The target was an antitoxin Xre/MbcA/ParS-like toxin-binding domain-containing protein from Dactylosporangium, possibly a single domain of it.

Target sequence: MTVGVLSTSGIDRCVALLGEELTAYIAGAASVGEFHRWRTDRVRWSQFAVRIQGAVEVADTFARANRLGAAAGWLREVGAAGVAGRSPARLLREATGDTFKRVLDSAERFTRR

Starting antibody Fv, with heavy (HC) and light (LC) chains each numbered sequentially: VH: QVQLVQSGAEVKKPGSSVKVSCKASGGTFSESRYSWVRQAPGQGLEWMGWIFTYSGYTNYAQKFQGRVIITADESSNTAYMELNSLKSEDTAVYYCAKSPSFGDGGGDYNGSGAFVIWGQGTMVTVSS VL: DIVLTQTPLSLPVSLGDQASISCRSSQSLHEFFDFNYLHWYLQKPGQSPKLLIYKISNRASGVPDRFSGSGSGTDFTLKISRVEAEDLGVYFCSQNSPSGTYTFGAGTKLELK

This is the structural model for those sequences.
Amino acid sequence: MTVGVLSTSGIDRCVALLGEELTAYIAGAASVGEFHRWRTDRVRWSQFAVRIQGAVEVADTFARANRLGAAAGWLREVGAAGVAGRSPARLLREATGDTFKRVLDSAERFTRR
Amino acid sequence: QVQLVQSGAEVKKPGSSVKVSCKASGGTFSESRYSWVRQAPGQGLEWMGWIFTYSGYTNYAQKFQGRVIITADESSNTAYMELNSLKSEDTAVYYCAKSPSFGDGGGDYNGSGAFVIWGQGTMVTVSS
Amino acid sequence: DIVLTQTPLSLPVSLGDQASISCRSSQSLHEFFDFNYLHWYLQKPGQSPKLLIYKISNRASGVPDRFSGSGSGTDFTLKISRVEAEDLGVYFCSQNSPSGTYTFGAGTKLELK
């Protein structure tokens, strides 16, 4: 059980920072409604916890740079993390290999400007 | 506002190349998607590709892959489109178009990708 | 490879008429959060295209409320409640995919009878 890695406040924080649609997408849901149903079933949280944590870390990186308002747009921009045909949000959703480090490093480089 | 001003009309021979410029004034050049869209005489609009000016990442329509090169120069706030191996069917007006940017402290435009600002167009005529 | 089919290709009207332009996609455009975004542009004679409606139903800045967009799935409609002379020109629908590619419909010429 992975409940200790992600909390209700962690999911709520991601929604507050990035909105419901982007949060549900990064989590891997097929709709906002599906994600809301997932939230009521703690057994499913392990399936999306790392994705939500990655999304929050990206948003925090933008917030630390006083650029939080740009985070959602950057997450949607194809190629912003240097991967052809993929947005940073899609890389977080796919959750493969070292994609989280790639996305986080790219967010840090973008926000230093 | 933001304005996009393109270079002047060109007449080219088949087999040659053309490079069209698109200079942005007002607003943020960086952190924007700049697209190139062409329109042959009496025809519709055809997307060629874009560049995201912060990263230099480009995305090309498959039809133009290998013939088109889109670049940007942040120091001059100018995007460029180069089309190689010109043919008579490449005769068209070439437009640059800007999608919304991620300005500092501003809200996210939600990544719609809409072409919110267009240049005046550059006529390129390819004839022997 | 999304193809947008506009109908009609030519729409003769009298000033004051209602007008309705259809854009039909070869695939559903409403995939959750991997949206293919549908937009409408107007190109007046001798001018560059201008954004009219973005994301199906949102009017761009300065666009009169007589313009409305609607639709979902594969079927989208632009309506003009009372055609004015400045509305004459060619209307294009457009979509952009989650991977960042764009296609346009062939256009609908709104012209006087």

All structures and binding outcomes described here were predicted by computer, not measured.

The first design, HC G107P in CDR-H3, was predicted to be beneficial. Neither glycine nor proline made a stable contact with the target, although HC E31 gained a salt bridge to target R113. Proline restricts backbone motion and may have steadied the loop, but the local contacts did not explain the gain. This became the working design.

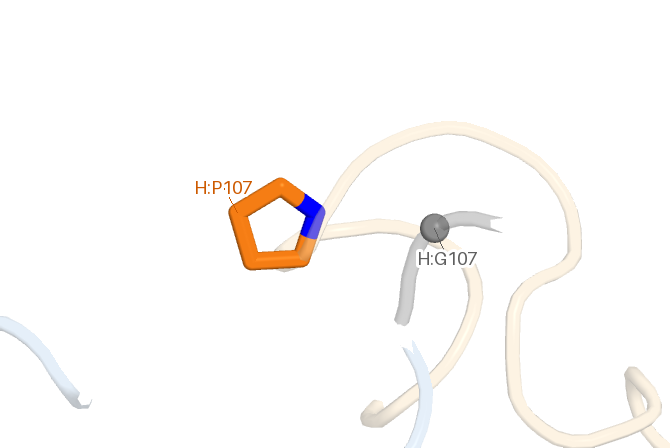
HC G107P, with no target residue near enough to draw; close-ups show old side chains in gray, new ones in orange and target residues in blue. The close-ups each come from a single predicted structure, whose polar contacts are dashed; the text counts only contacts that most of the models share.

HC R33Y/N110K with LC F33V/P98M was predicted to be strongly deleterious and was discarded. No reliable binding pose emerged. In the working design, HC R33 in CDR-H1 packed against target E77 and formed a salt bridge with it, while LC F33 packed on target A30. HC N110 and LC P98 only grazed target G69 and V78, respectively. Tyrosine cannot replace the charge of arginine, making the lost salt bridge a plausible cause, though any of the mutations could have contributed.

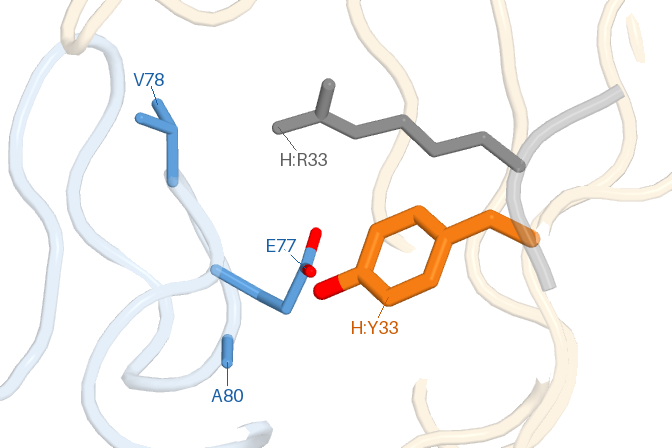
HC R33Y beside target E77, V78 and A80.

For LC F33V/F35S in CDR-L1, the predicted effect was neutral. LC F33 had packed on target A30, whereas valine lay against target E21, L22 and Y25. Serine retained none of the packing of LC F35 on target Y25 and R76, and LC F32 lost contact with target V32. Meanwhile, LC D34 gained packing and a hydrogen bond with target Y25, and HC E74 formed a salt bridge to target R113. These gains may have offset the lost aromatic contacts. The working design was unchanged.

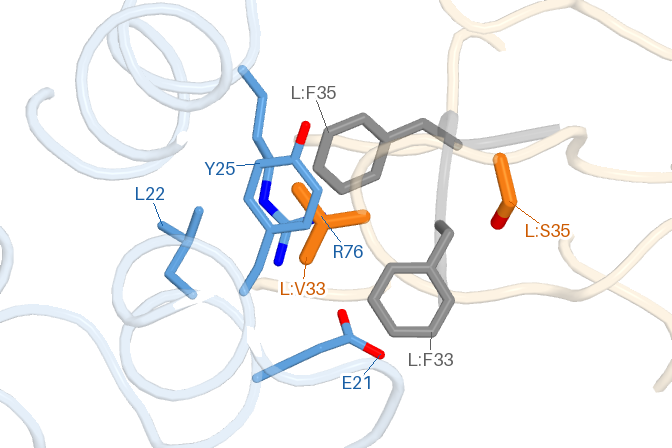
LC F33V/F35S with target E21, L22, Y25 and R76.

HC E31D, a single mutation in CDR-H1, was predicted to be deleterious and was not retained. Aspartate, like glutamate, formed salt bridges with target R67 and R113 and packed on target F110, so the contacts did not account for the result. Being one methylene shorter, it may have reached the same partners with poorer geometry.

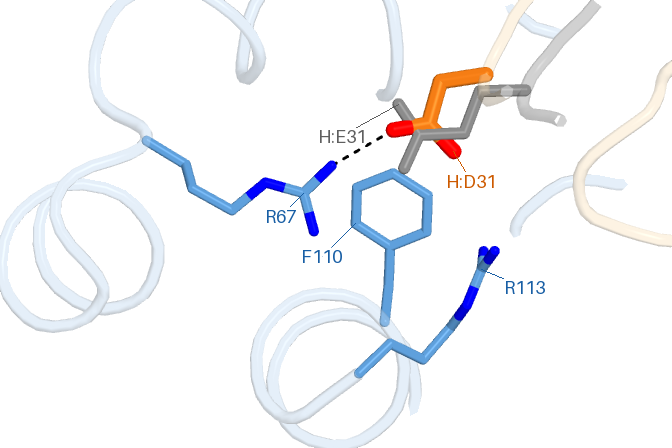
HC E31D with target R67, F110 and R113.

Combining HC Y54W with LC F32V was also predicted to be deleterious. In CDR-H2, HC Y54 had packed on target F110 and R113 and hydrogen-bonded to the backbone of target R109. Tryptophan packed on all of these but lost the hydrogen bond. LC F32 had covered target E21, A24, Y25, A30, S31 and V32, whereas valine made no lasting contact. LC F33 picked up target E21 and A24, and HC F52 gained target A80, but HC R33 stopped packing on target E77. Either the bulkier indole or the reduced CDR-L1 coverage could have been responsible, and both mutations were dropped.

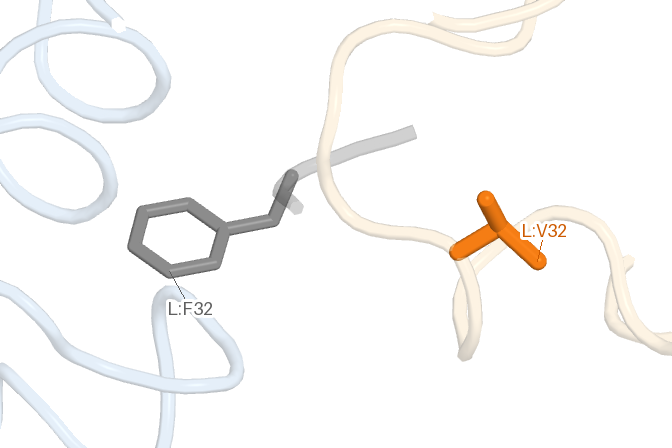
LC F32V, with no target residue close enough to be shown.

The design carrying HC R33Y/W50Y/F102Y/G103S was predicted to be strongly deleterious, with no dependable pose, and was rejected. It again removed the salt bridge from HC R33 to target E77. It also added a hydroxyl to HC F102, whose ring had packed on target A70, G73, W74, E77 and F110, a largely nonpolar surface where a buried polar group could be costly. HC W50 and G103 had made only marginal contacts. The recurrence of HC R33Y in a large predicted loss suggested that the arginine mattered, without isolating its effect.

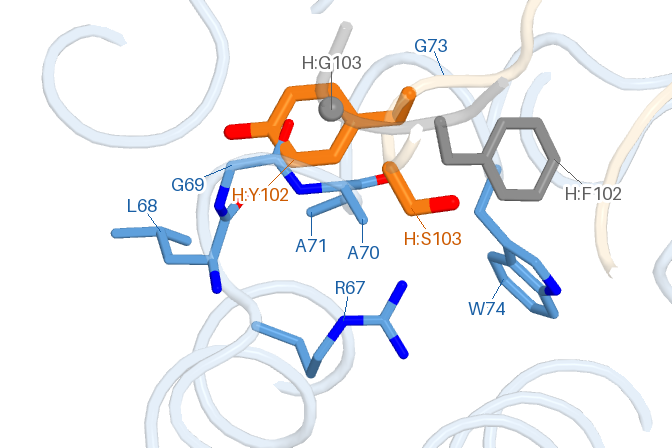
HC F102Y/G103S overlaid on the working design's pose, with target R67, L68, G69, A70, A71, G73 and W74.

LC F32S/F33T/F35D/G100F was likewise predicted to be strongly deleterious and was set aside. The complex could not be modelled with confidence. The CDR-L1 phenylalanines had together covered target E21, A24, Y25, A30, S31, V32 and R76, and all were exchanged for small polar residues. In CDR-L3, a bulky ring replaced LC G100, which had just brushed target V78. Loss of hydrophobic coverage, crowding near target V78, or both may have disrupted the interface.

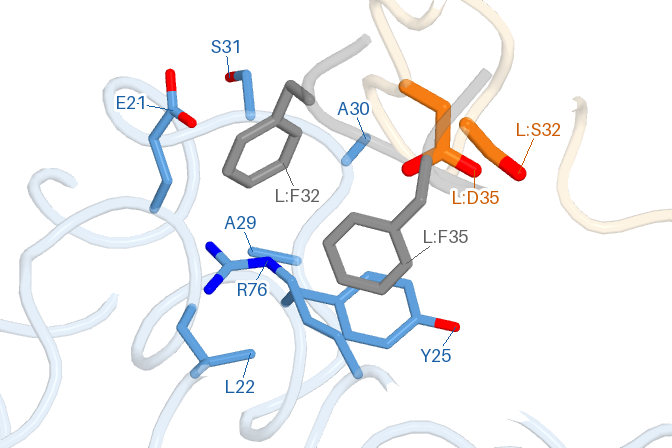
LC F32S/F35D overlaid on the working design's pose, with target E21, L22, Y25, A29, A30, S31 and R76.

HC Y54F/F102P was predicted to be beneficial and became the working design. HC F54 packed on target R109, F110 and R113 without the tyrosine's backbone hydrogen bond. HC P102 kept the packing on target G73, W74 and F110 but gave up A70 and E77. The salt bridge from HC E31 to target R113 and the packing of HC R33 on target E77 also disappeared. The gain therefore did not come from added contacts. A compact proline may have fitted the target helix well while stiffening CDR-H3, although the two mutations were not separated.

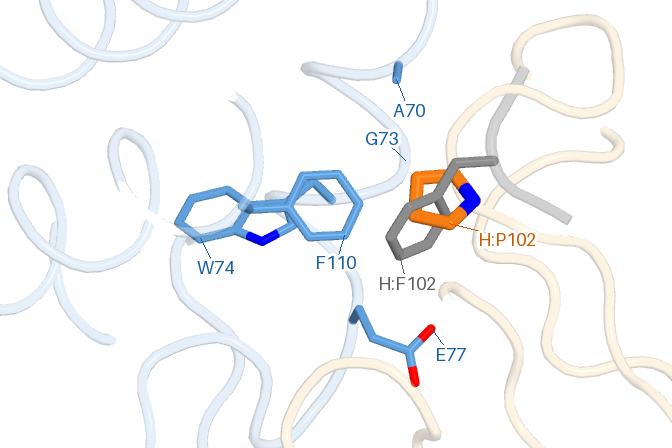
HC F102P with target A70, G73, W74, E77 and F110.

Pairing HC E31D with LC F33W gave a design predicted to be deleterious. HC D31 kept the contacts with target R67 and F110 and added a salt bridge to target R113. LC W33 packed on target A29, A30 and R93, where phenylalanine had only lightly touched target Y25, A29 and A30. The extra contacts thus did not explain the outcome, which agreed with the earlier result for HC E31D alone. Neither mutation was kept.

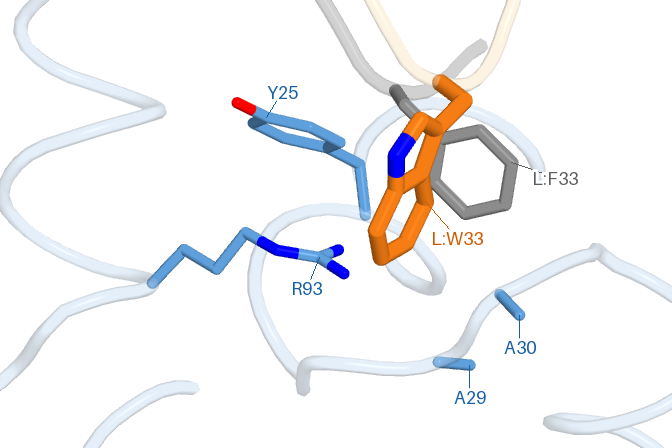
LC F33W with target Y25, A29, A30 and R93.

HC S55N in CDR-H2 was predicted to be beneficial. Serine had scarcely reached target G79, whereas asparagine hydrogen-bonded to the backbone of target G79 and A80. The small residues of this target loop leave its main chain accessible, and the longer amide side chain probably exploited that exposure. The mutation was carried forward.

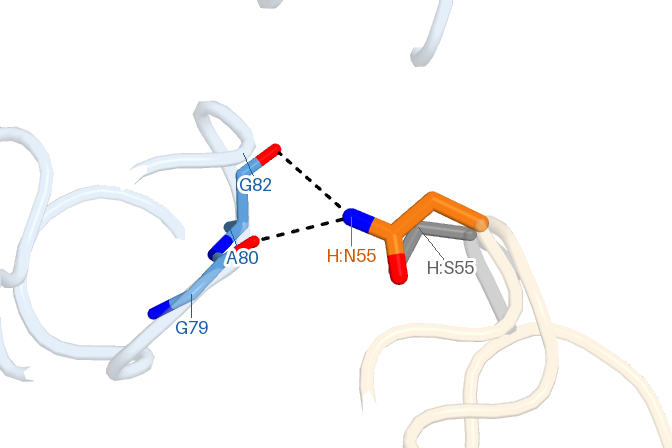
HC S55N with target G79, A80 and G82.

HC Y57V/G103E with LC A60D/S99D was predicted to be beneficial as well. HC G103 had barely met target A70, but glutamate packed on it and formed a salt bridge to target R67. HC V57 packed on target G82 and A84, replacing the tyrosine's packing on target G79 and A84 and its hydrogen bond to the backbone of target G85. HC R33 gained a hydrogen bond to the backbone of target V78. LC position 60 stayed clear of the target, and LC position 99 remained in slight contact with target V78 and G85. The new salt bridge was an attractive but unproven explanation, and all four mutations entered the working design.

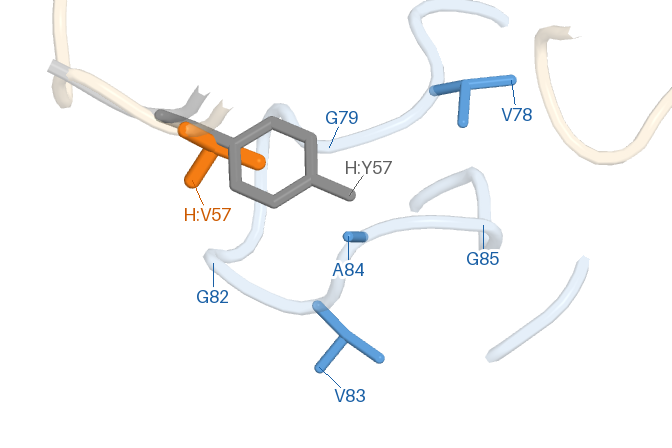
HC Y57V with target V78, G79, G82, V83, A84 and G85.

The combination of HC T53P/S112L and LC L29V/F32K was predicted to be beneficial and was adopted. Only LC position 32 touched the target, and lysine there merely grazed target E21, giving up the ring's packing on target E21, A24, A30, S31 and V32. The adjacent LC F33 moved onto target E21 and A24, apparently taking over that role. HC R33 regained packing on target E77 and lost its hydrogen bond to target V78. These contacts did not clearly explain the gain, which may have involved changes in loop shape.

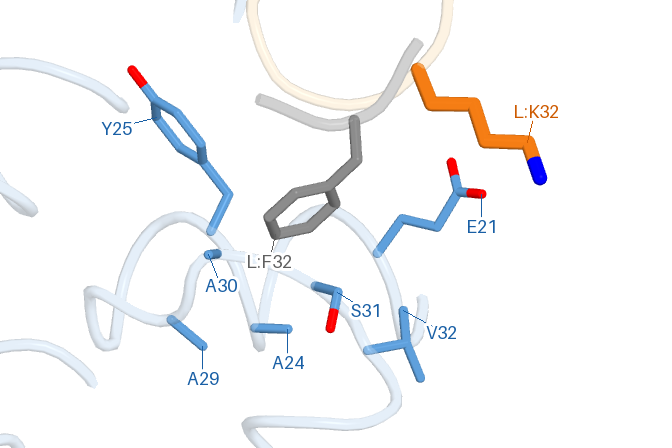
LC F32K with target E21, A24, Y25, A29, A30, S31 and V32.

Restoring two starting tyrosines through HC F54Y/V57Y was predicted to be deleterious. HC Y54 hydrogen-bonded to target W74 and the backbone of target A80, and packed on target A80, F110 and R113, where phenylalanine had packed on target R109 and F110. HC Y57 added target G79 and V83 to the valine's contacts with G82 and A84. HC E74 gained a salt bridge to target R113, and HC R33 traded packing on target E77 for a hydrogen bond to the backbone of target V78. The added contacts did not explain the loss, though burying hydroxyls may have cost more than it returned. The working design was retained.

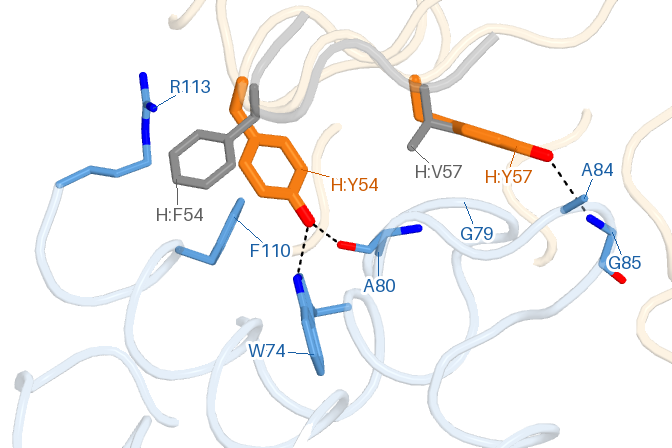
HC F54Y/V57Y with target W74, G79, A80, A84, G85, F110 and R113.

LC F35Q was predicted to be neutral and was not carried forward. Phenylalanine had packed on target L22, Y25 and R76, while glutamine only skimmed target R76. As with the earlier design containing LC F35S, the result suggested that this ring contributed little to predicted binding.

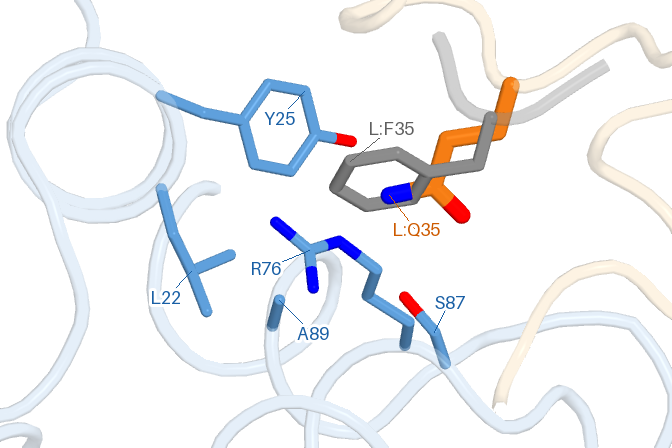
LC F35Q with target L22, Y25, R76, S87 and A89.

The best design overall carried HC T53P/Y54F/S55N/Y57V/F102P/G103E/G107P/S112L and LC L29V/F32K/A60D/S99D. Its predicted binding was far better than that of the starting Fv, and its interface was modelled with confidence.

Final sequences: VH: QVQLVQSGAEVKKPGSSVKVSCKASGGTFSESRYSWVRQAPGQGLEWMGWIFPFNGVTNYAQKFQGRVIITADESSNTAYMELNSLKSEDTAVYYCAKSPSPEDGGPDYNGLGAFVIWGQGTMVTVSS VL: DIVLTQTPLSLPVSLGDQASISCRSSQSVHEKFDFNYLHWYLQKPGQSPKLLIYKISNRDSGVPDRFSGSGSGTDFTLKISRVEAEDLGVYFCSQNSPDGTYTFGAGTKLELK

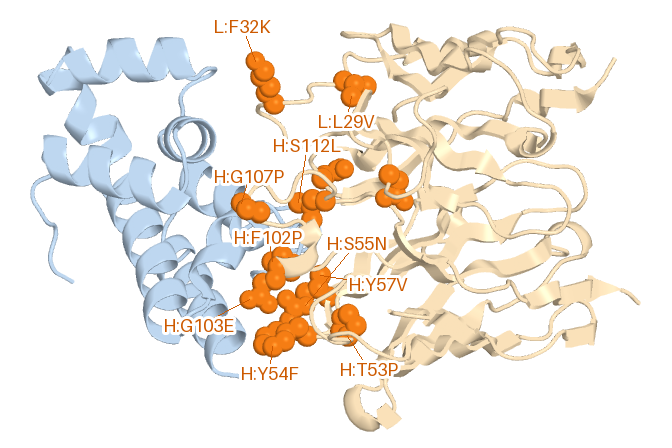
The whole final complex, with the target in pale blue, the binder in pale orange and side chains differing from the start as orange spheres.

The predictions favored complementary charges around a nonpolar center. HC E31 and E103 paired with target R67, and HC R33 with target E77. Between these, HC P102 packed on target A70, G73, W74 and F110, and HC F54 on target R109 and F110. The target loop from V78 to G85 suited an amide at HC 55 for backbone hydrogen bonds, alongside hydrophobic packing from HC W50, F52 and V57. Proline was also favored away from the interface at HC 107. In CDR-L1, LC F33 covered target E21, A24, Y25 and A30 to V32, while the rings at LC 32 and 35 each appeared replaceable. Of the retained mutations, only HC G107P and S55N were evaluated alone.

The predictions disfavored shortening HC E31 to aspartate and returning both HC 54 and 57 to tyrosine. With less certainty about the individual causes, they also argued against removing the charge of HC R33 or making all the CDR-L1 phenylalanines polar at once.